# Mutating a helical minibinder against a Nocardioides organic hydroperoxide resistance protein

The starting design was a 94-residue minibinder that laid its second and third helices across strands and loops of the organic hydroperoxide resistance protein from Nocardioides. All structures here were modeled, and every effect on binding is a prediction drawn from them, not a measurement.

Target: MTNTPDEIQYTARVQIVGGRQGGRAVSEDGVMDVQLTAPKETGGPGTGTNPEQLFAMGYGACFQSALTAVAKKAGVDASESTVEVAVGFGPHDKSFALTVELTGRIPGVDAEQAQELMEAAHEICPYSKATRGNVPVTLRGVVATEASETP

Starting binder: QSAAERFLDVVRPFFDDPDDLSFLRMMHEMVQANSAYAKAEALAGVEDPDERERIVREVDDIERAALRRSFVAYARKFGVSPDRARAYFDRNYQ

The predicted pose of the binder on its target:
Amino acid sequence: MTNTPDEIQYTARVQIVGGRQGGRAVSEDGVMDVQLTAPKETGGPGTGTNPEQLFAMGYGACFQSALTAVAKKAGVDASESTVEVAVGFGPHDKSFALTVELTGRIPGVDAEQAQELMEAAHEICPYSKATRGNVPVTLRGVVATEASETP
Amino acid sequence: QSAAERFLDVVRPFFDDPDDLSFLRMMHEMVQANSAYAKAEALAGVEDPDERERIVREVDDIERAALRRSFVAYARKFGVSPDRARAYFDRNYQ
Repeated sequence: MTNTPDEIQYTARVQIVGGRQGGRAVSEDGVMDVQLTAPKETGGPGTGTNPEQLFAMGYGACFQSALTAVAKKAGVDASESTVEVAVGFGPHDKSFALTVELTGRIPGVDAEQAQELMEAAHEICPYSKATRGNVPVTLRGVVATEASETP
Repeated sequence: QSAAERFLDVVRPFFDDPDDLSFLRMMHEMVQANSAYAKAEALAGVEDPDERERIVREVDDIERAALRRSFVAYARKFGVSPDRARAYFDRNYQ
């Protein structure tokens, strides 16, 4: 099933040169200008970003907006929520594939309600719609009794 | 014998399908290229021979760990546990 927008409201344009090994990614508007290097886990210097981090940042930001929207509909203020994203990368069928784990912490709700809100966000988030049926995505709503100081 | 040939010799007993060996060779070449880039970056502007040698050893250690991780991850396709794959790699890869 293909989820096609009825109308395109925004198009981000980015130029990439060099790929994962010493490359550079620059958005047309100049807002993003980042270096790409392999992480140490694959032998690189780990001094730049990589496609897995970029995917995690895009997915996490988009998902948190969806989470805030579904939480508001349920009468929950998610303005202090956190969404942690783990994007796994590894071999699959003589190529590579990804996994995603999204962990949500919402002050003021228990783990069961956090899980329900995460599942509701997963229904509407464009990244979730893009990955559904292909990329394994695990959702974890957890108790937010401890503040995370690491983003 | 090249580093790629040494790696393939270590992994060959687990993977007799030519396509699997070709993929593992490609993974090894990717790690080597990443490591070469890491050395070039870390050595830039470093003139002290002792410091240069320390950097090379550190990057080589990272490269070895990455190759180990790649072997372990791919061996899972054939039911080899991570512990067994790590032990085999450590025993056989110089």

On helix 2, binder Phe23, Met26 and Met27, with Met30, gathered around target Phe96. Farther along, binder Asn34, Ser35, Tyr37, Ala38 and Glu41 met the target stretch from Thr37 to Thr47, mostly a glycine-rich loop. Helix 3 ran from that loop to target Pro91, while binder Asp20 formed a salt bridge with target Lys94.

## Trial 1: A38Q

A38Q made a far poorer predicted binder than the start, which was the first reference. Binder Ala38, on helix 2, had rested against target Pro45, and the glutamine variant could not be placed reliably. The longer side chain probably had no room.

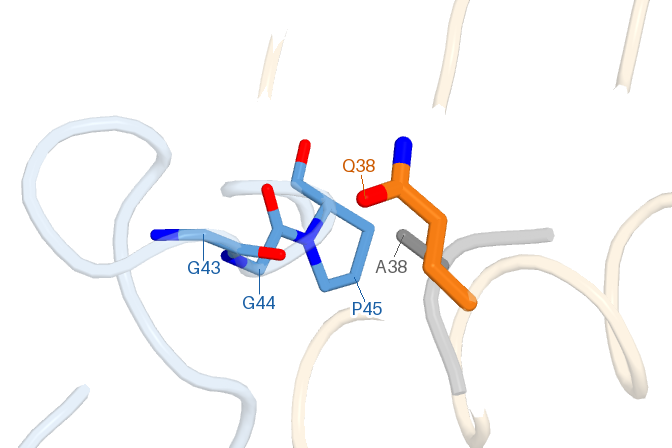
A38Q beside target Gly43, Gly44 and Pro45, with the old side chain gray, the new one orange and target residues blue. Throughout, dashed lines are the polar contacts of just the one model drawn; the description keeps to bonds found in a majority of the models.

## Trial 2: A66I

A66I was computed to be unfavorable. The methyl of binder Ala66, on helix 3, had lain against target Thr42. With isoleucine the binding mode became uncertain, suggesting that the added bulk crowded the loop.

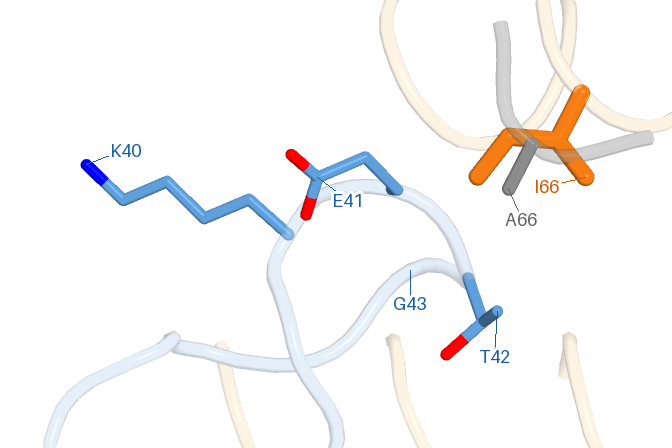
A66I with target Lys40 through Gly43.

## Trial 3: A38T

With A38T, the design was expected to be a much weaker binder. Alanine's fit against target Pro45 again gave way to an ill-defined complex. Even threonine seemed too large, and its branching also suits a helix poorly.

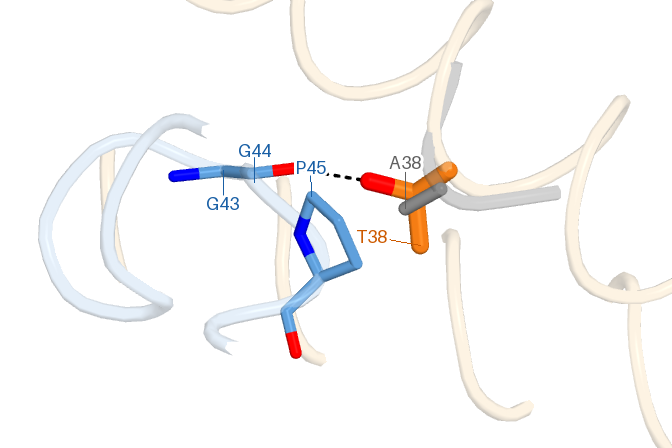
A38T next to target Gly43, Gly44 and Pro45.

## Trial 4: K77E

K77E was predicted to be helpful, and the variant became the reference. Binder Lys77, on helix 3, had held a positive charge near target Lys94. The glutamate only grazed target Pro91, His92 and Asp93, so relief of repulsion was the likelier explanation, although later models showed it hydrogen-bonding to the backbone there.

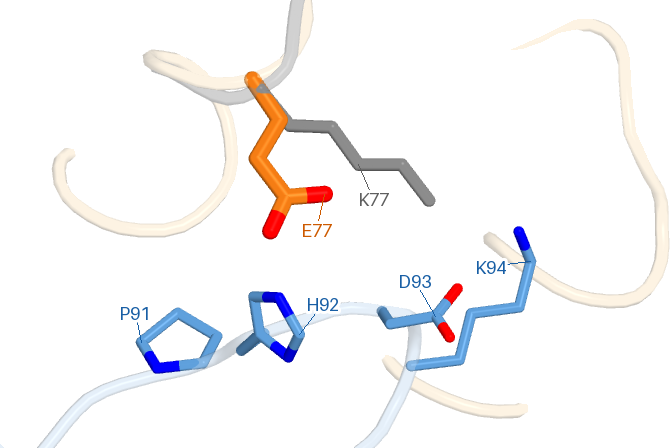
K77E among target Pro91, His92, Asp93 and Lys94.

## Trial 5: N34L

Against the K77E reference, N34L was computed to be highly unfavorable. Binder Asn34, on helix 2, had nestled against target Ala38 and Gly43 and made hydrogen bonds with Gln21 and the backbone of Thr42. Leucine is similar in size but has no polar group, which may explain why no dependable complex emerged.

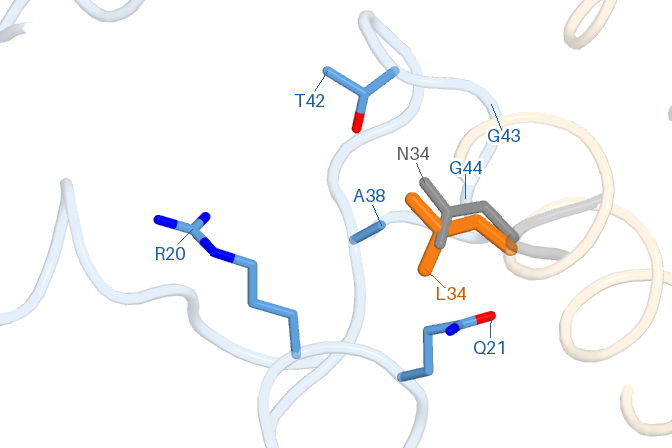
N34L laid onto the earlier design's pose, near target Gln21, Ala38, Thr42 and Gly43.

## Trial 6: N34M

N34M also gave a far poorer predicted binder, again without a settled position on the target. Methionine's flexibility did not rescue the site, which pointed to loss of the amide's bond to target Thr42 more than to leucine's shape.

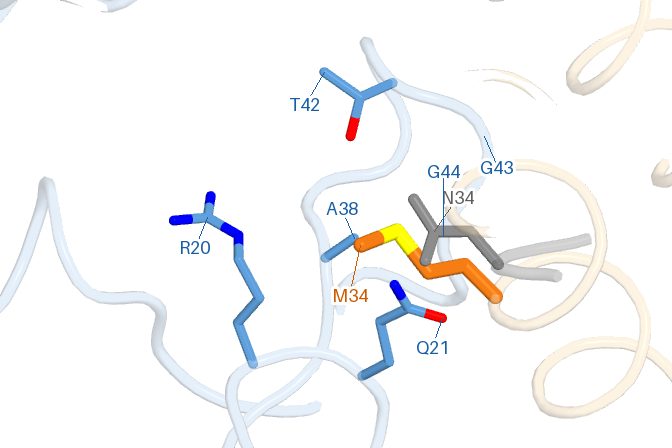
N34M with target Gln21, Ala38, Thr42 and Gly43.

## Trial 7: I62L/Y74F

I62L/Y74F was predicted to be harmless but no improvement, so the reference stood. On helix 3, binder Leu62 lost isoleucine's hold on target Lys40 and Gly43, and Phe74 only brushed target Pro91, where tyrosine had packed. New contacts may have compensated: binder Met27, Val31 and Glu77 settled against target Pro91, Thr42 and His92, respectively.

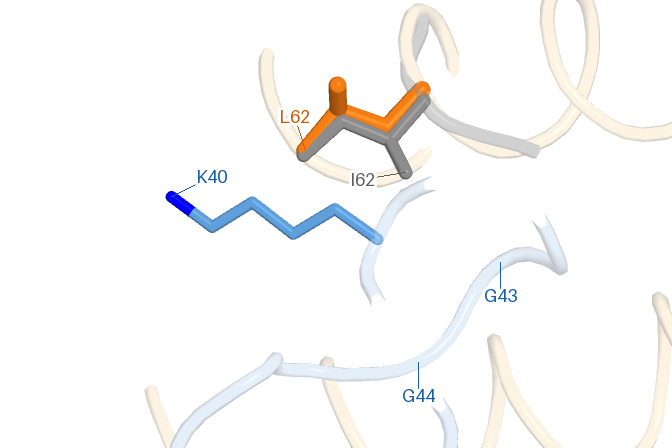
I62L beside target Lys40, Gly43 and Gly44.

## Trial 8: R69L/N92Y

R69L/N92Y produced a better predicted binder, and both mutations joined K77E in the reference. Binder Leu69, on helix 3, leaned on target Glu41 as arginine had, so a positive charge appeared unnecessary. Binder position 92, on helix 4, made no lasting target contact before or after.

Elsewhere, binder Met27, Val31 and Asn34 gained packing against target Pro91, Thr42 and Gln21, respectively, while binder Phe23 left target Pro91. The helices may have seated a little differently, but neither mutation could be credited alone.

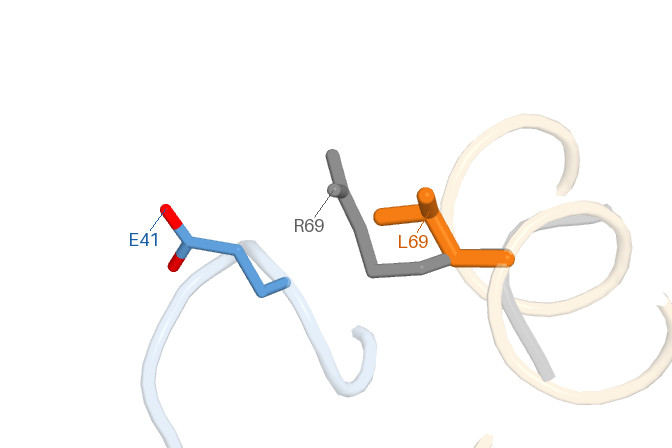
R69L with target Glu41.

## Trial 9: A66L/E77Q

A66L/E77Q was predicted to be very harmful. In the reference, binder Ala66 touched target Thr42, and binder Glu77 hydrogen-bonded to the backbone of target His92 and Asp93. The variant had no convincing orientation. Crowding at 66 would agree with A66I, though losing the charge at 77 could have contributed.

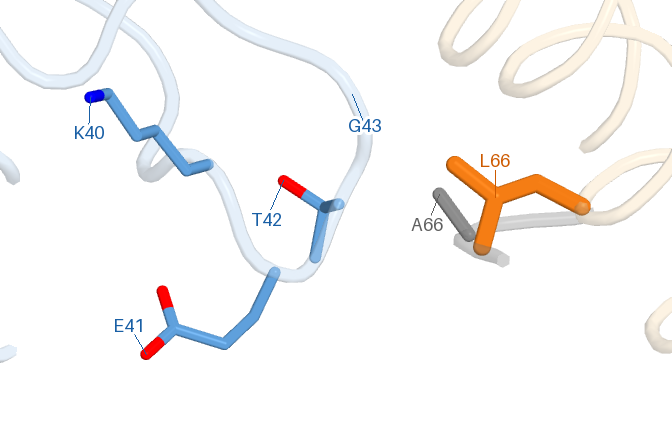
A66L alongside target Lys40 through Gly43.

## Trial 10: F23N/E77Y

A much weaker binder was expected from F23N/E77Y. Binder Phe23 had covered target Lys94, Ser95 and Phe96, a surface that a small, polar asparagine could hardly span. Tyrosine also removed the carboxylate from binder position 77. Either change could explain why the placement became unreliable.

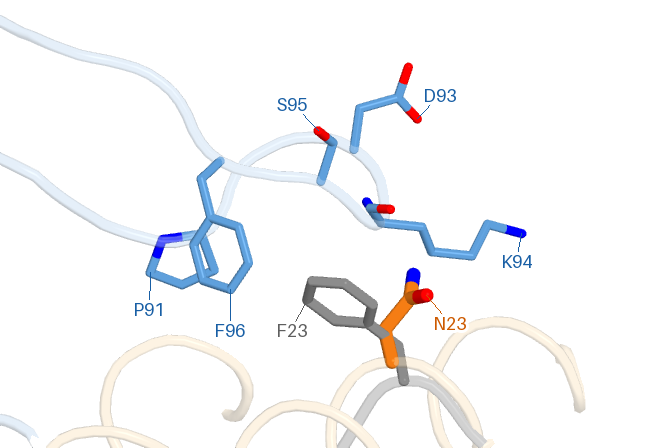
F23N laid onto the earlier design's pose, near target Lys94, Ser95 and Phe96.

## Trial 11: D17Y/V31I

D17Y/V31I was computed to be strongly unfavorable. Binder Asp17, in a loop, had formed a salt bridge with target Lys94, and binder Val31, on helix 2, had abutted target Thr42. The variant's complex was poorly defined, perhaps through the lost ion pair, the extra bulk, or both.

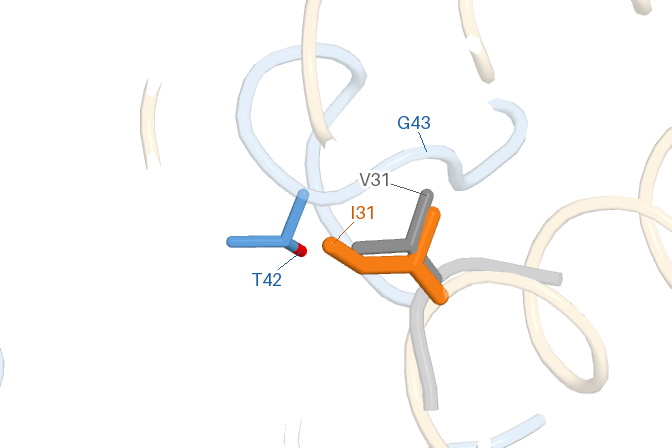
V31I next to target Thr42 and Gly43.

## Trial 12: I62N

I62N was predicted to be neutral and was not kept. Binder Asn62 still lay against target Lys40, as isoleucine had, and added a hydrogen bond to its backbone. That bond may merely have repaid the cost of stripping water from the amide. Binder Glu77 also stopped packing against target His92.

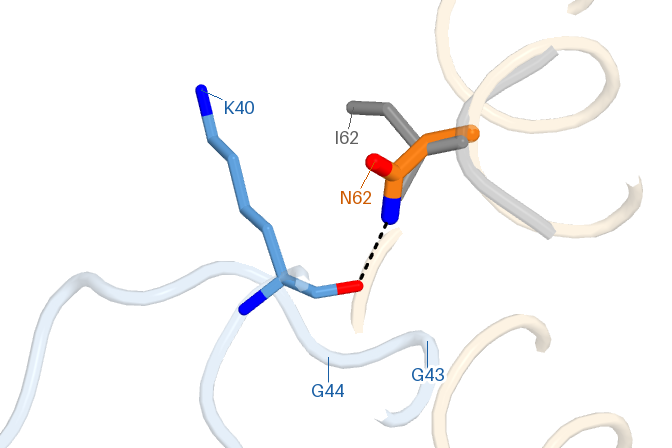
I62N with target Lys40, Gly43 and Gly44.

## Trial 13: L69Y/A73L

The L69Y/A73L variant was a far poorer predicted binder. Binder Leu69 and Ala73 had touched target Glu41 and Pro91, respectively, but neither replacement kept a stable contact. Binder Glu77 also lost its packing with target His92 and its bond to the Asp93 backbone. The larger side chains plausibly pushed helix 3 away.

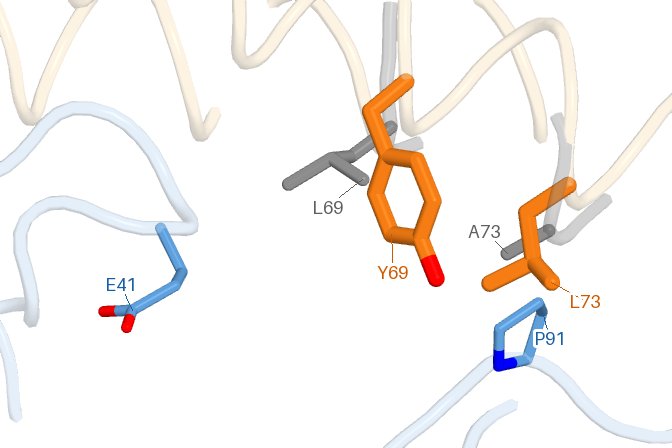
L69Y/A73L with target Glu41 and Pro91.

## Trial 14: S35Y/A38L

S35Y/A38L was predicted to be severely harmful. Binder Ser35 had shared a main-chain hydrogen bond with target Gly43, next to the contact between binder Ala38 and target Pro45. No trustworthy arrangement remained. Such a close approach probably excludes bulk, as the other mutations at 38 suggested, but the share due to S35Y was unresolved.

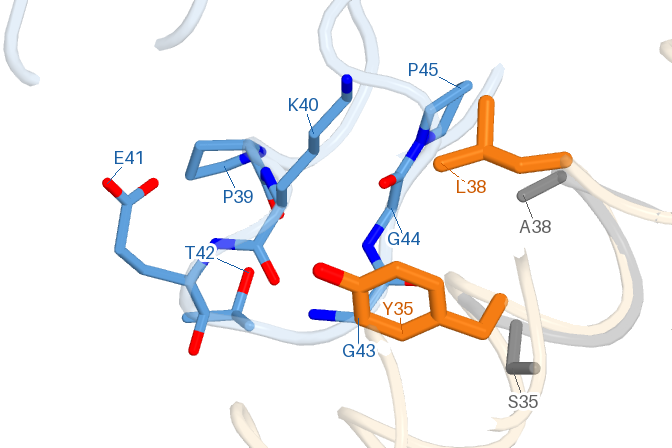
S35Y/A38L laid onto the earlier design's pose, beside target Pro39 through Pro45.

## Trial 15: R76H

R76H was computed to make essentially no difference, and the reference stayed. At this position on binder helix 3, neither arginine nor histidine engaged the target consistently, which fitted the result.

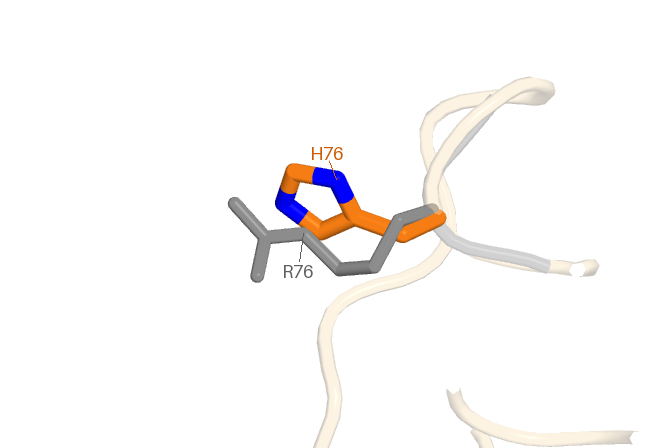
R76H, with no target residue near enough to be drawn.

## Trial 16: H28F/I62N

H28F/I62N was expected to be a stronger binder and became the reference. Binder Asn62 again kept the contact with target Lys40 and bonded to its backbone. Since I62N alone had been neutral on the same reference, the gain seemed to need H28F, by itself or together with Asn62. Yet binder position 28, on helix 2, had no persistent target contact with either side chain, so the contacts did not explain it.

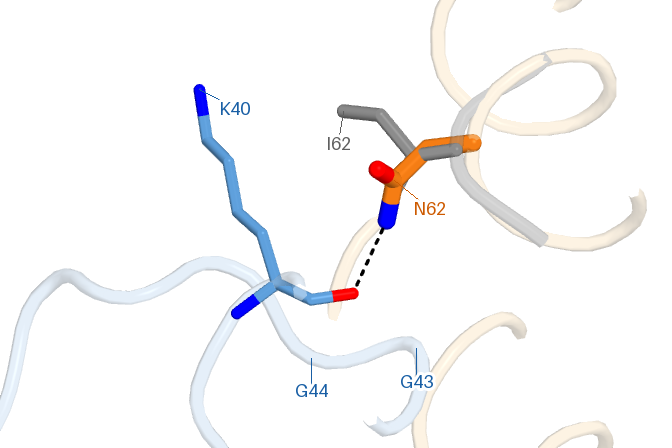
I62N near target Lys40, Gly43 and Gly44.

## The design with H28F/I62N/R69L/K77E/N92Y

The best design carried H28F/I62N/R69L/K77E/N92Y. It was a far better predicted binder than the start, with a confidently modeled interface.

Final binder: QSAAERFLDVVRPFFDDPDDLSFLRMMFEMVQANSAYAKAEALAGVEDPDERERIVREVDDNERAALRLSFVAYAREFGVSPDRARAYFDRYYQ

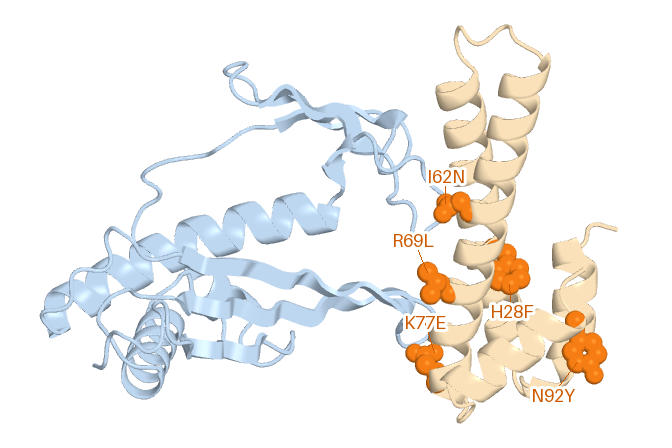
The whole final complex, with the target pale blue, the binder pale orange and side chains that differ from the start as orange spheres.

## What this target wants from a binder

The predictions favored a close fit against the target's glycine-rich loop: alanine at binder positions 38 and 66, a hydrogen-bonding asparagine at 34, and the backbone of 35 within reach of target Gly43. Every variant with a larger residue at 38 or 66, or a hydrophobic one at 34, was predicted to bind worse. Binder Tyr37 and Glu41 extended this patch but were never varied.

Around target Phe96 and Pro91, the favored models kept a largely nonpolar surface of binder Phe23, Met26, Met27, Met30, Ala73 and Tyr74. Near target Lys94 they favored acidic residues, with glutamate preferred to lysine at binder 77 and Asp17 supplying a salt bridge. Leucine served at binder 69 against target Glu41, while binder 62 accepted isoleucine or asparagine against target Lys40. Binder Phe28 and Tyr92 accompanied predicted gains without a clear interface role.

The predictions also argued against enlarging binder 31, 35, 69 or 73, or removing the ring at 23 or the acids at 17 and 77, though those warnings came only from paired mutations.